# Designing a minibinder against RlmB

The target is the bacterial 23S rRNA (guanosine-2'-O-)-methyltransferase RlmB.

Target sequence: MSENIYGIHAVSAFLNNAPERLIEVYALKGRDDKRLQPLLNELHRLGITIQFVNRQTLDKKAEGEVHQGIMARVQPAKELNEADLDTLLQNQSNPLLLVLDGVTDPHNLGACLRTADAAGVCAVIVPKDKSAQLTAIARKVACGAAEVVPLIRVTNLARTLRELQQKHNIWVVGTAGEATNTLYQTQLTGGLALVMGAEGEGMRRLTREHCDQLISIPMAGSVSSLNVSVATGVCLFEIVRQRLA

Starting binder sequence: DAALMARRNALLREWIQNWKRFREHGYSDEVERIRLLLKAFDRAGHDSAEKRRLADEIQQGLAETEAAVNQ

Backbone model:
């Protein structure tokens, strides 16, 4: 079963990270975008079929998606699981992981994947249930990150957290509004998993109980929470700041 | 209160810097015990006396494990 991806960034990410999954590419005839031409040249060099079409045809194939003059049909990625996570971590000395518990909105998943890529997160972990699917919307929002950041789906999140702690000695930090320590008061170096929960409800009680530490983001105004993707960005880039110091 | 948090952060940094070496020398149980003490410190909330007790126990555990590794 094949999938469609749209836009220069998404096609470039596939080319750079999983060129074997590209089946065919549709590109706008009469190219006048200098960013598009290097991508087309590399696709051609690799022997990937490029079908040049007019705008009307490309718009119709894209079914309303923004394509920037290019789209591709790709083979679907394999779903990654607990065993893939263990393999990935064997090669990491100080991994940074992002765990999303109860994030069901594909827009938020896509935004978190984009932010995770930018922050150097080596894998994003979600439970199989009550989690957003990697839909076309999520991929579009992720701006290519969905094709490079491993997304690990696990059957039992609490068990996975315990294994991260015991097998890989990863420090598990969850976010909670009631936490006594703020993000900025906390040592966030070393192998680390940041756990983010759903807006409002937060993470499930069992997930929260498996965190080594809970932190809060200080709020100066009347709201008590941020959108999960914004909160993820705030937390991840404080972690990045501490790791660069 | 700020001093207690600074002490906790120093102990966590020491644990982060050493857990791999401790584990490689056969002290995985000690590494896990210290992790659980650090977690208990976080869960003690505003109980400063319990936090000081836990910090003392963490510090002692790190020192004893370091000494054992160096024998």
């Amino acid at each position: 079963m094949s999938e469609n991806i749209y836009g220069i960034h998404a096609v470039s990410a596939f080319l750079n990270n999983a060129p074997e999954r590209l089946i065919e590419v549709y590109a706008l005839k009469g190219r006048d975008d200098k960013r598009l031409q290097p991508l087309l040249n590399e696709l051609h060099r690799l022997g990937i079929t490029i079908q040049f079409v007019n705008r009307q045809t490309l718009d119709k194939k894209a079914e309303g998606e923004v394509h920037q003059g290019i789209m591709a049909r790709v083979q679907p990625a394999k779903e990654l699981n607990e065993a893939d996570l263990d393999t990935l971590l064997q090669n990491q000395s100080n991994p940074l992981l992002l765990v999303l518990d109860g994030v069901t909105d594909p827009h938020n998943l896509g935004a978190c994947l984009r932010t995770a890529d930018a922050a150097g997160v080596c894998a994003v972990i979600v439970p199989k249930d009550k989690s957003a699917q990697l839909t076309a919307i999520a991929r579009k929002v992720a701006c290519g990150a969905a094709e490079v950041v491993p997304l690990i789906r696990v059957t039992n999140l609490a068990r996975t957290l315990r294994e991260l702690q015991q097998k890989h000695n990863i420090w598990v930090v969850g976010t909670a509004g009631e936490a006594t320590n703020t993000l900025y008061q906390t040592q966030l170096t070393g192998g680390l998993a940041l756990v983010m929960g759903a807006e409002g409800e937060g993470m499930r009680r069992l997930t929260r109980e498996h965190c080594d530490q809970l932190i809060s983001i200080p709020m100066a105004g009347s709201v008590s929470s941020l959108n999960v993707s914004v909160a993820t960005g705030v937390c991840l880039f404080e972690i990045v700041r501490q790791r660069l110091a | 209160d700020a001093a207690l948090m600074a002490r906790r952060n120093a102990l966590l940094r020491e644990w982060i810097q050493n857990w791999k070496r401790f584990r490689e020398h056969g002290y995985s149980d000690e590494v896990e015990r210290i992790r659980l003490l650090l977690k208990a410190f976080d869960r003690a909330g505003h109980d400063s006396a319990e936090k000081r007790r836990l910090a003392d126990e963490i510090q002692q555990g790190l020192a004893e494990t370091e000494a054992a590794v160096n024998q």

All structures and binding effects described here are predicted by computation, not measured in a laboratory.

## Design 1: W19R

The template, meaning the best design so far, is at first the starting binder. Its W19, in helix 1, rests against the target's H168 and N169. How should W19R rank against the template?

Result: Below it in predicted binding, so the change is dropped. R19 still touches target N169 and hydrogen-bonds to its backbone, but leaves H168. In this setting, the new bond may not repay the loss of the broad ring.

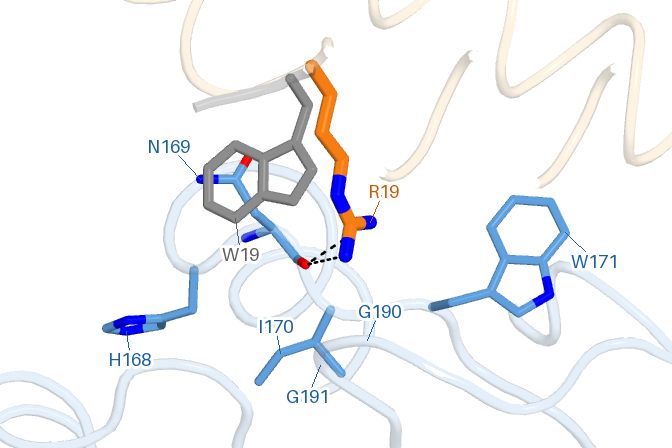
W19R near target H168, N169 and W171, with the old side chain gray, the new one orange and target residues blue. Throughout, dashed lines are the polar contacts of just the one model drawn; some don't hold up in repeat predictions, and the text doesn't count them.

## Design 2: N9T

The binder's N9, in helix 1, hydrogen-bonds to the backbone of target Q185 and lies against Q187. Could N9T give a tighter hold?

Result: No, the predicted hold is far looser, and N9 stays. The binder cannot be placed reliably on the target. Threonine is shorter and branches near the main chain, so it may fail to reach asparagine's bonding partner.

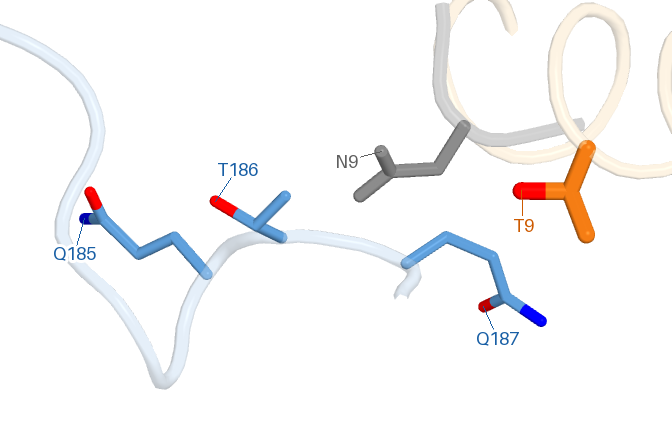
N9T with target Q185, T186 and Q187.

## Design 3: E50R

E50R reverses a charge in the binder's helix 3, at a position with no lasting target contact. If only improved binders are worth making, does it qualify?

Result: It doesn't; predicted binding goes down, and E50 stays. R50 also makes no lasting contact. Elsewhere, binder W19 gains contact with target I170, and binder K20 with target S93 and N169, so the contacts do not explain the decline.

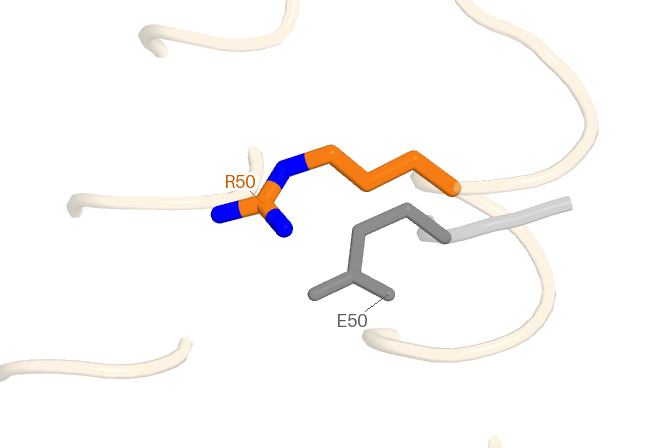
E50R, with no target residue near enough to draw.

## Design 4: R43F

In helix 2, the binder's R43 hydrogen-bonds to the backbone of target R208 and C211 and leans on L214. Does R43F sacrifice binding strength?

Result: Yes, predicted strength falls, and R43 stays. Phenylalanine still meets target L214, but its ring cannot donate hydrogen bonds. Binder D42 also loses its bond to that leucine's backbone. These polar losses probably outweigh the contacts gained elsewhere.

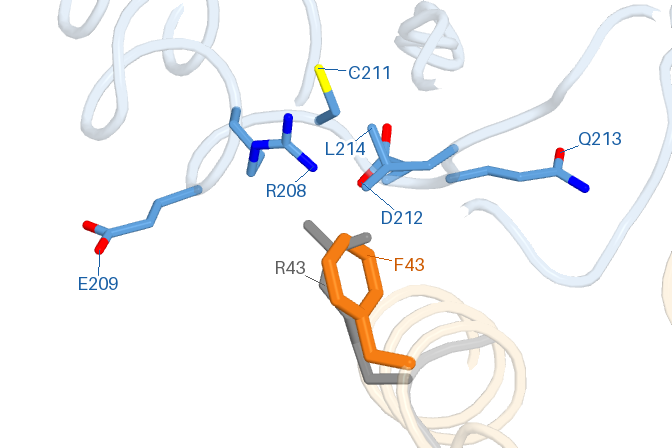
R43F with target R208, C211 and L214.

## Design 5: K39R

The binder's K39, in helix 2, hydrogen-bonds to the backbone of target E209 and sits against D212. What does K39R do to affinity?

Result: It greatly reduces predicted affinity, so K39 stays. No dependable bound arrangement emerges. Since the positive charge is conserved, the likely difficulty is fitting arginine's wide, flat tip where lysine's compact amine sits.

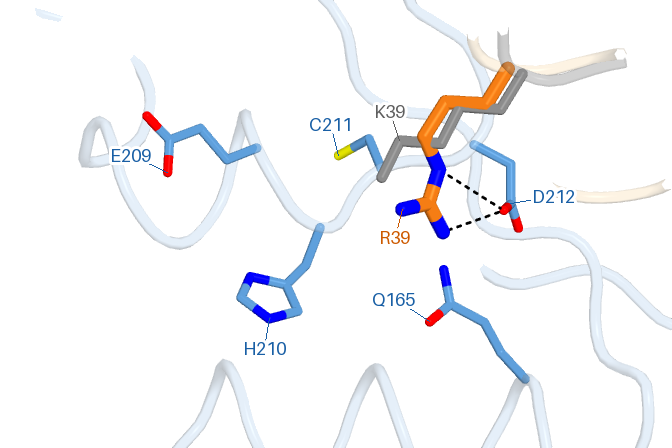
K39R with target E209, C211 and D212.

## Design 6: R35S

The binder's R35, in helix 2, forms a salt bridge with target D212 and hydrogen-bonds to the backbone of Q165 and I170. Where should R35S rank against the template?

Result: About level in predicted binding, and the template stands. The binder docks differently, with S35 hydrogen-bonding to target Q187. The new arrangement may compensate for the lost contacts, so the tie does not show that arginine is dispensable in the original one.

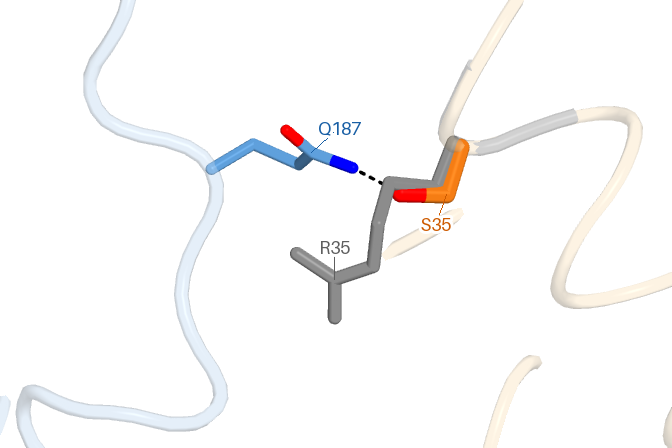
R35S with target Q187, the old binder laid onto the new pose.

## Design 7: R23P

From helix 1, the binder's R23 hydrogen-bonds to target N169 and the backbone of Q166 and K167. Could R23P tighten the hold?

Result: No, the modelled hold is looser, and R23 stays. P23 has no steady partner, and the binder sits differently. Proline cannot donate arginine's hydrogen bonds and tends to disturb helices; either could contribute.

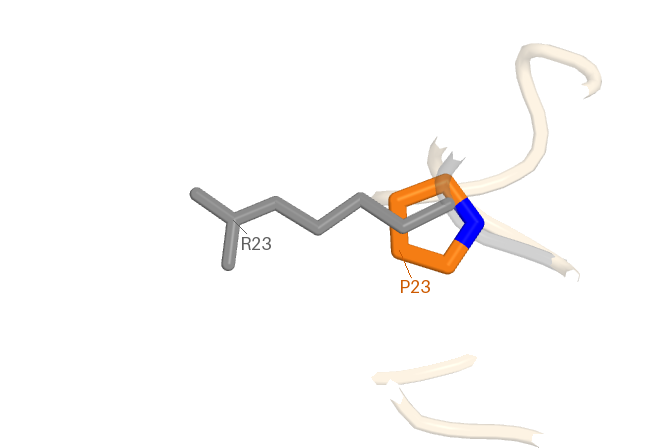
R23P, the old binder laid onto the new pose, with no target residue near enough to draw.

## Design 8: Q17E, W19R and F22W

All three changes lie in the binder's helix 1. W19 touches target H168 and N169, while Q17 and F22 have no steady target contact. Does the combination qualify as an improvement?

Result: It qualifies; predicted binding rises sharply, and this design becomes the template. R19 hydrogen-bonds to the backbone of target N169 and G191, and binder R23 shifts a backbone bond from target Q166 to Q165. E17 and W22 form no lasting contacts with the target.

W19R alone is unfavorable and lacks the G191 bond, so one or both companions may help arginine settle against this target loop. No single change can take the credit.

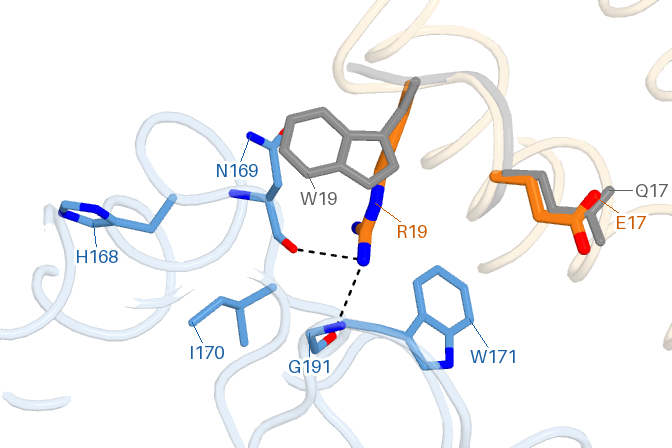
W19R and Q17E with target H168, N169 and G191.

## Design 9: L12E, E32A and R35H

Binder L12, in helix 1, lies against target W171. In helix 2, binder E32 hydrogen-bonds to target Q166, and binder R35 touches target Q165 and pairs with D212. Do L12E, E32A and R35H together sacrifice strength?

Result: Yes, a great deal of predicted strength is lost, and none is kept. The complex is too uncertain to read contacts from. Placing a charge against tryptophan, removing a hydrogen-bonding group and weakening a salt bridge are all plausible costs, but they cannot be separated here.

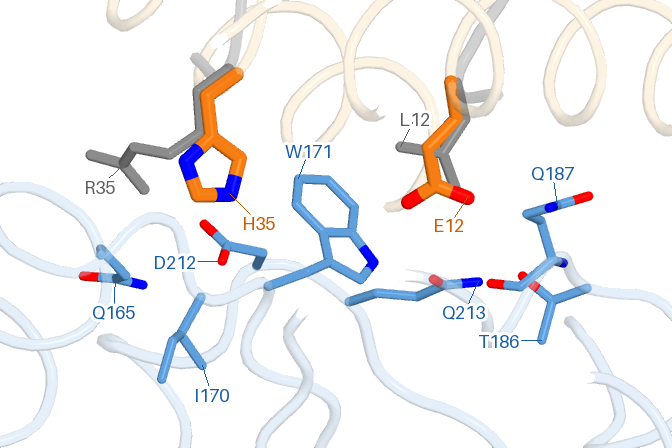
R35H and L12E with target Q165, W171 and D212, the variant laid onto the earlier design's pose.

## Design 10: W15F

The binder's W15, in helix 1, rests on W171 in a target strand. What does W15F do to affinity?

Result: It raises predicted affinity, and F15 joins the template. Phenylalanine keeps the contact with target W171. Binder R23 regains its bond to the backbone of target Q166, and binder E32 now nestles against that residue. The smaller ring may preserve nonpolar packing while letting both helices seat better.

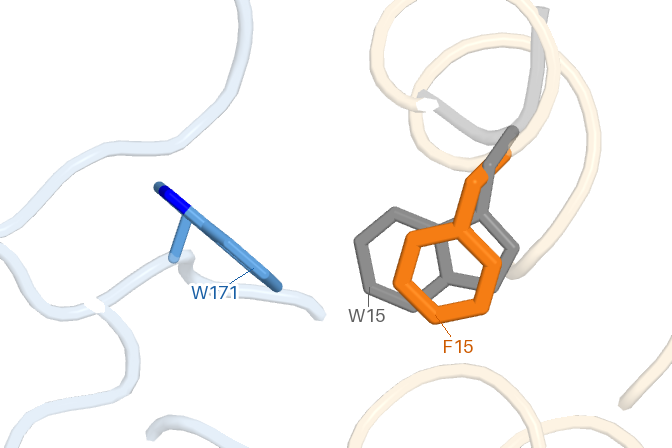
W15F with target W171.

## Design 11: R8Y

The binder's R8, in helix 1, hydrogen-bonds to target Q213. How should R8Y rank against the template?

Result: Above it in predicted binding, so Y8 is carried forward. The tyrosine only grazes target W171 and Q213, and binder R13 loses its hydrogen bond to target Q187. These contacts do not account for the gain.

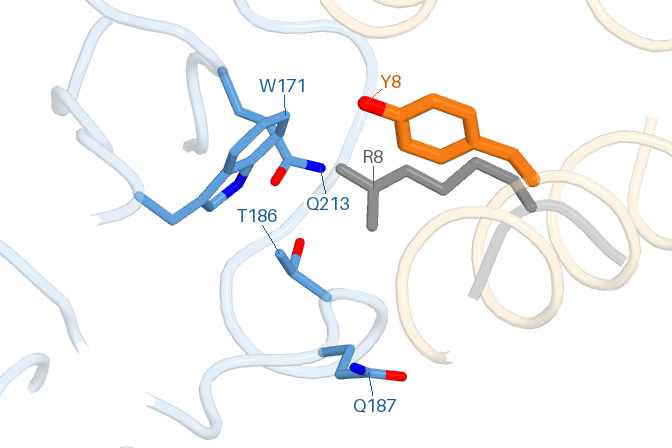
R8Y with target W171, Q187 and Q213.

## Design 12: Y8S

Y8S replaces the binder's helix 1 ring that brushes target W171 and Q213 with a small polar side chain. Could it give a tighter hold?

Result: No, the predicted hold stays similar, and Y8 remains. S8 has no steady target contact, while binder K20 gains one with target N169. Because serine does about as well as tyrosine, the earlier gain may owe more to removing arginine than to adding a ring.

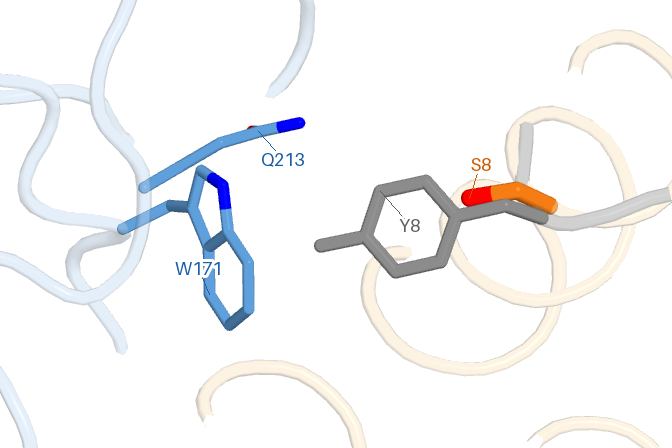
Y8S with target W171 and Q213.

## Design 13: M5L, E32R and R35E

Binder M5, in helix 1, touches target N181. In helix 2, binder E32 hydrogen-bonds to target Q166, and binder R35 forms the salt bridge with target D212. Does M5L with the charge reversals E32R and R35E qualify as an improvement?

Result: It doesn't; predicted binding drops steeply, and the template stands. L5 meets target Q185 instead, R32 only skims target Q166, and E35 hardly reaches target Q165 and W171. The salt bridge is gone, and glutamate may be repelled by target D212, though any of the changes could contribute.

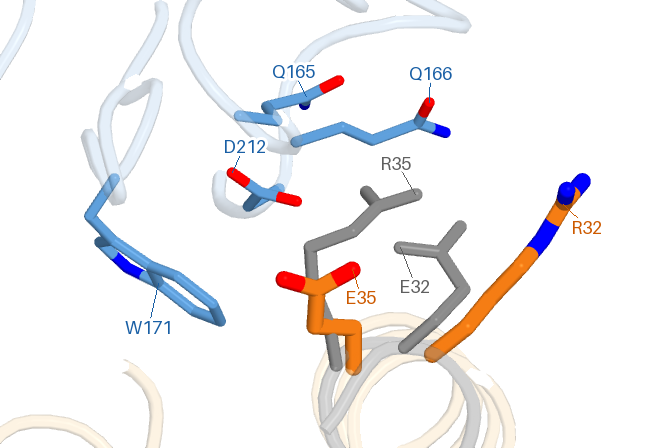
R35E and E32R with target Q165, Q166 and D212.

## Design 14: R35H, D42P and R43K

Along the binder's helix 2, R35 pairs with target D212, D42 bonds to the backbone of target L214, and R43 to that of target R208 and C211. Do R35H, D42P and R43K together sacrifice strength?

Result: Yes, predicted strength falls heavily, and all three are discarded. No trustworthy placement is found. Proline may distort the helix, histidine is mostly uncharged, and lysine lacks arginine's forked hydrogen-bonding tip, but the share of each is unknown.

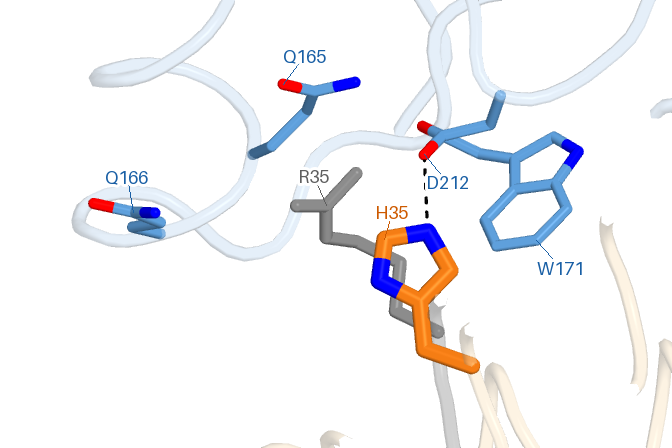
R35H with target Q165, W171 and D212.

## Design 15: R19S

The binder's R19, in helix 1, hydrogen-bonds to the backbone of target N169 and G191 and lies along N169 and I170. What does R19S do to affinity?

Result: It leaves predicted affinity about the same, and R19 stays. S19 hydrogen-bonds to target N169, and binder R35 gains contact with target W171. These may offset what is lost, suggesting that the bond to target G191 is not essential.

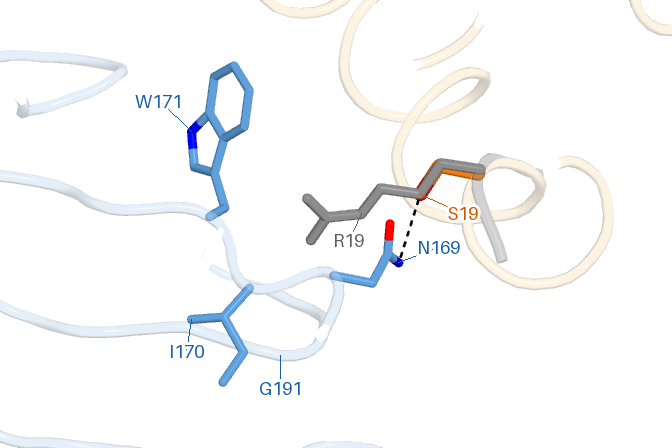
R19S with target N169, I170 and G191.

## Design 16: R13L

The binder's R13, in helix 1, now rests against target Q187 without a hydrogen bond. Where should R13L rank against the template?

Result: Roughly level in computed binding, so it is not adopted. Leucine touches target Q187 too, which suggests that a hydrocarbon chain can supply this contact without a charge.

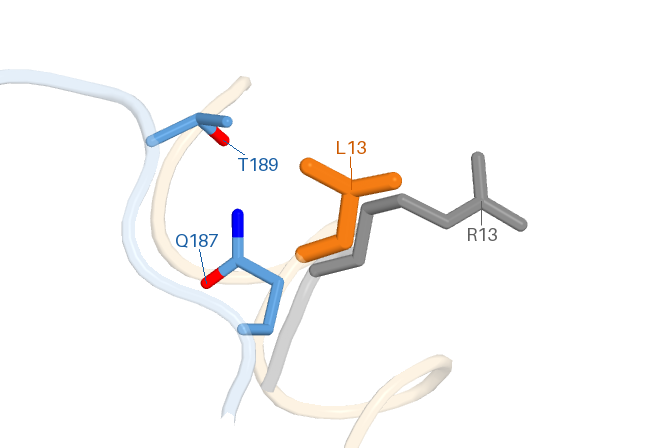
R13L with target Q187 and T189.

## Design 17: R13M

R13M puts a flexible, unbranched side chain where binder R13 meets target Q187. Could it tighten the hold?

Result: No, the expected hold is similar, and R13 stays. M13 keeps the contact. Binder I16 loses touch with target W171, and binder R19 loses its bond to target G191, without evident cost. Position 13 again appears tolerant.

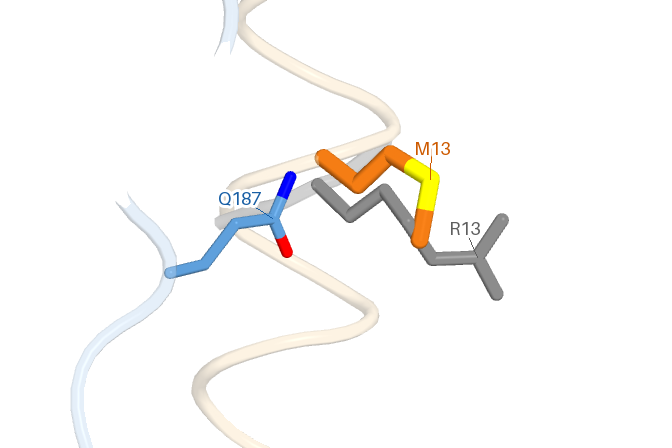
R13M with target Q187.

## Design 18: R19Y

R19Y returns an aromatic ring to the helix 1 site where binder R19 contacts target N169, I170 and G191. Does it qualify as an improvement?

Result: It doesn't; predicted binding goes down, and R19 stays. Y19 keeps the packing and backbone bond at target N169 but loses I170 and G191. Binder E32 also parts from target Q166. Serine gives up I170 and G191 without penalty, so the disturbance at Q166 may matter more.

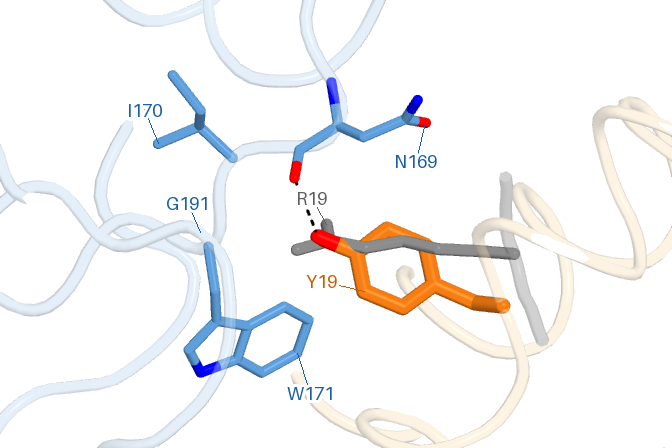
R19Y with target N169, I170 and G191.

## The final design: R8Y, W15F, Q17E, W19R and F22W

Design 11 is the best overall. It is predicted to bind far better than the starting binder, and its interface is modelled with confidence.

Final sequence: DAALMARYNALLREFIENRKRWREHGYSDEVERIRLLLKAFDRAGHDSAEKRRLADEIQQGLAETEAAVNQ

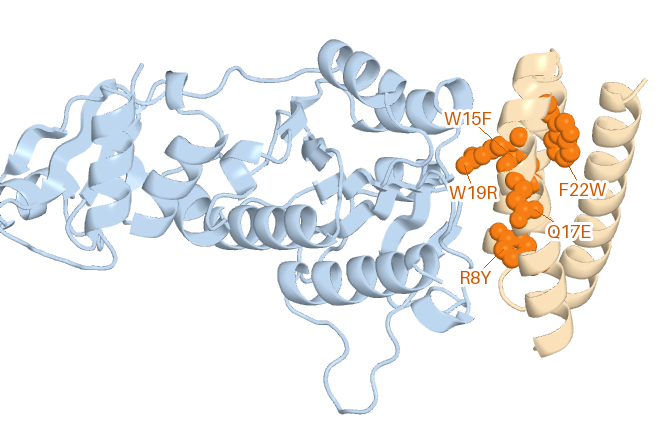
The whole final complex, with the target pale blue, the binder pale orange and side chains that differ from the start as orange spheres.

## What this target wants from a binder

The predictions favor nonpolar packing around target W171, supplied by binder L12, F15, I16 and L38. At position 15, phenylalanine is preferred to tryptophan.

Around that patch, they favor polar side chains that reach the target's backbone: binder N9 to target Q185, R23 to target Q165 and Q166, K39 to target E209, and R43 to target R208 and C211. Binder E32, R35 and D42 add bonds to target Q166, D212 and L214 respectively, though their individual worth is less certain.

Binder position 8 does well with tyrosine or serine, and position 13 accepts arginine, leucine or methionine. With E17 and W22 present, position 19 favors arginine or serine over tyrosine. Q17E, W19R and F22W are best carried together, since their predicted gain is seen only as a set.

The predictions argue against proline at binder position 23, phenylalanine at 43, and the combinations that disturb R35 along with other interface residues. Even the mild-looking N9T and K39R are very costly in the models, and E50R shows that a change away from the interface can also weaken predicted binding.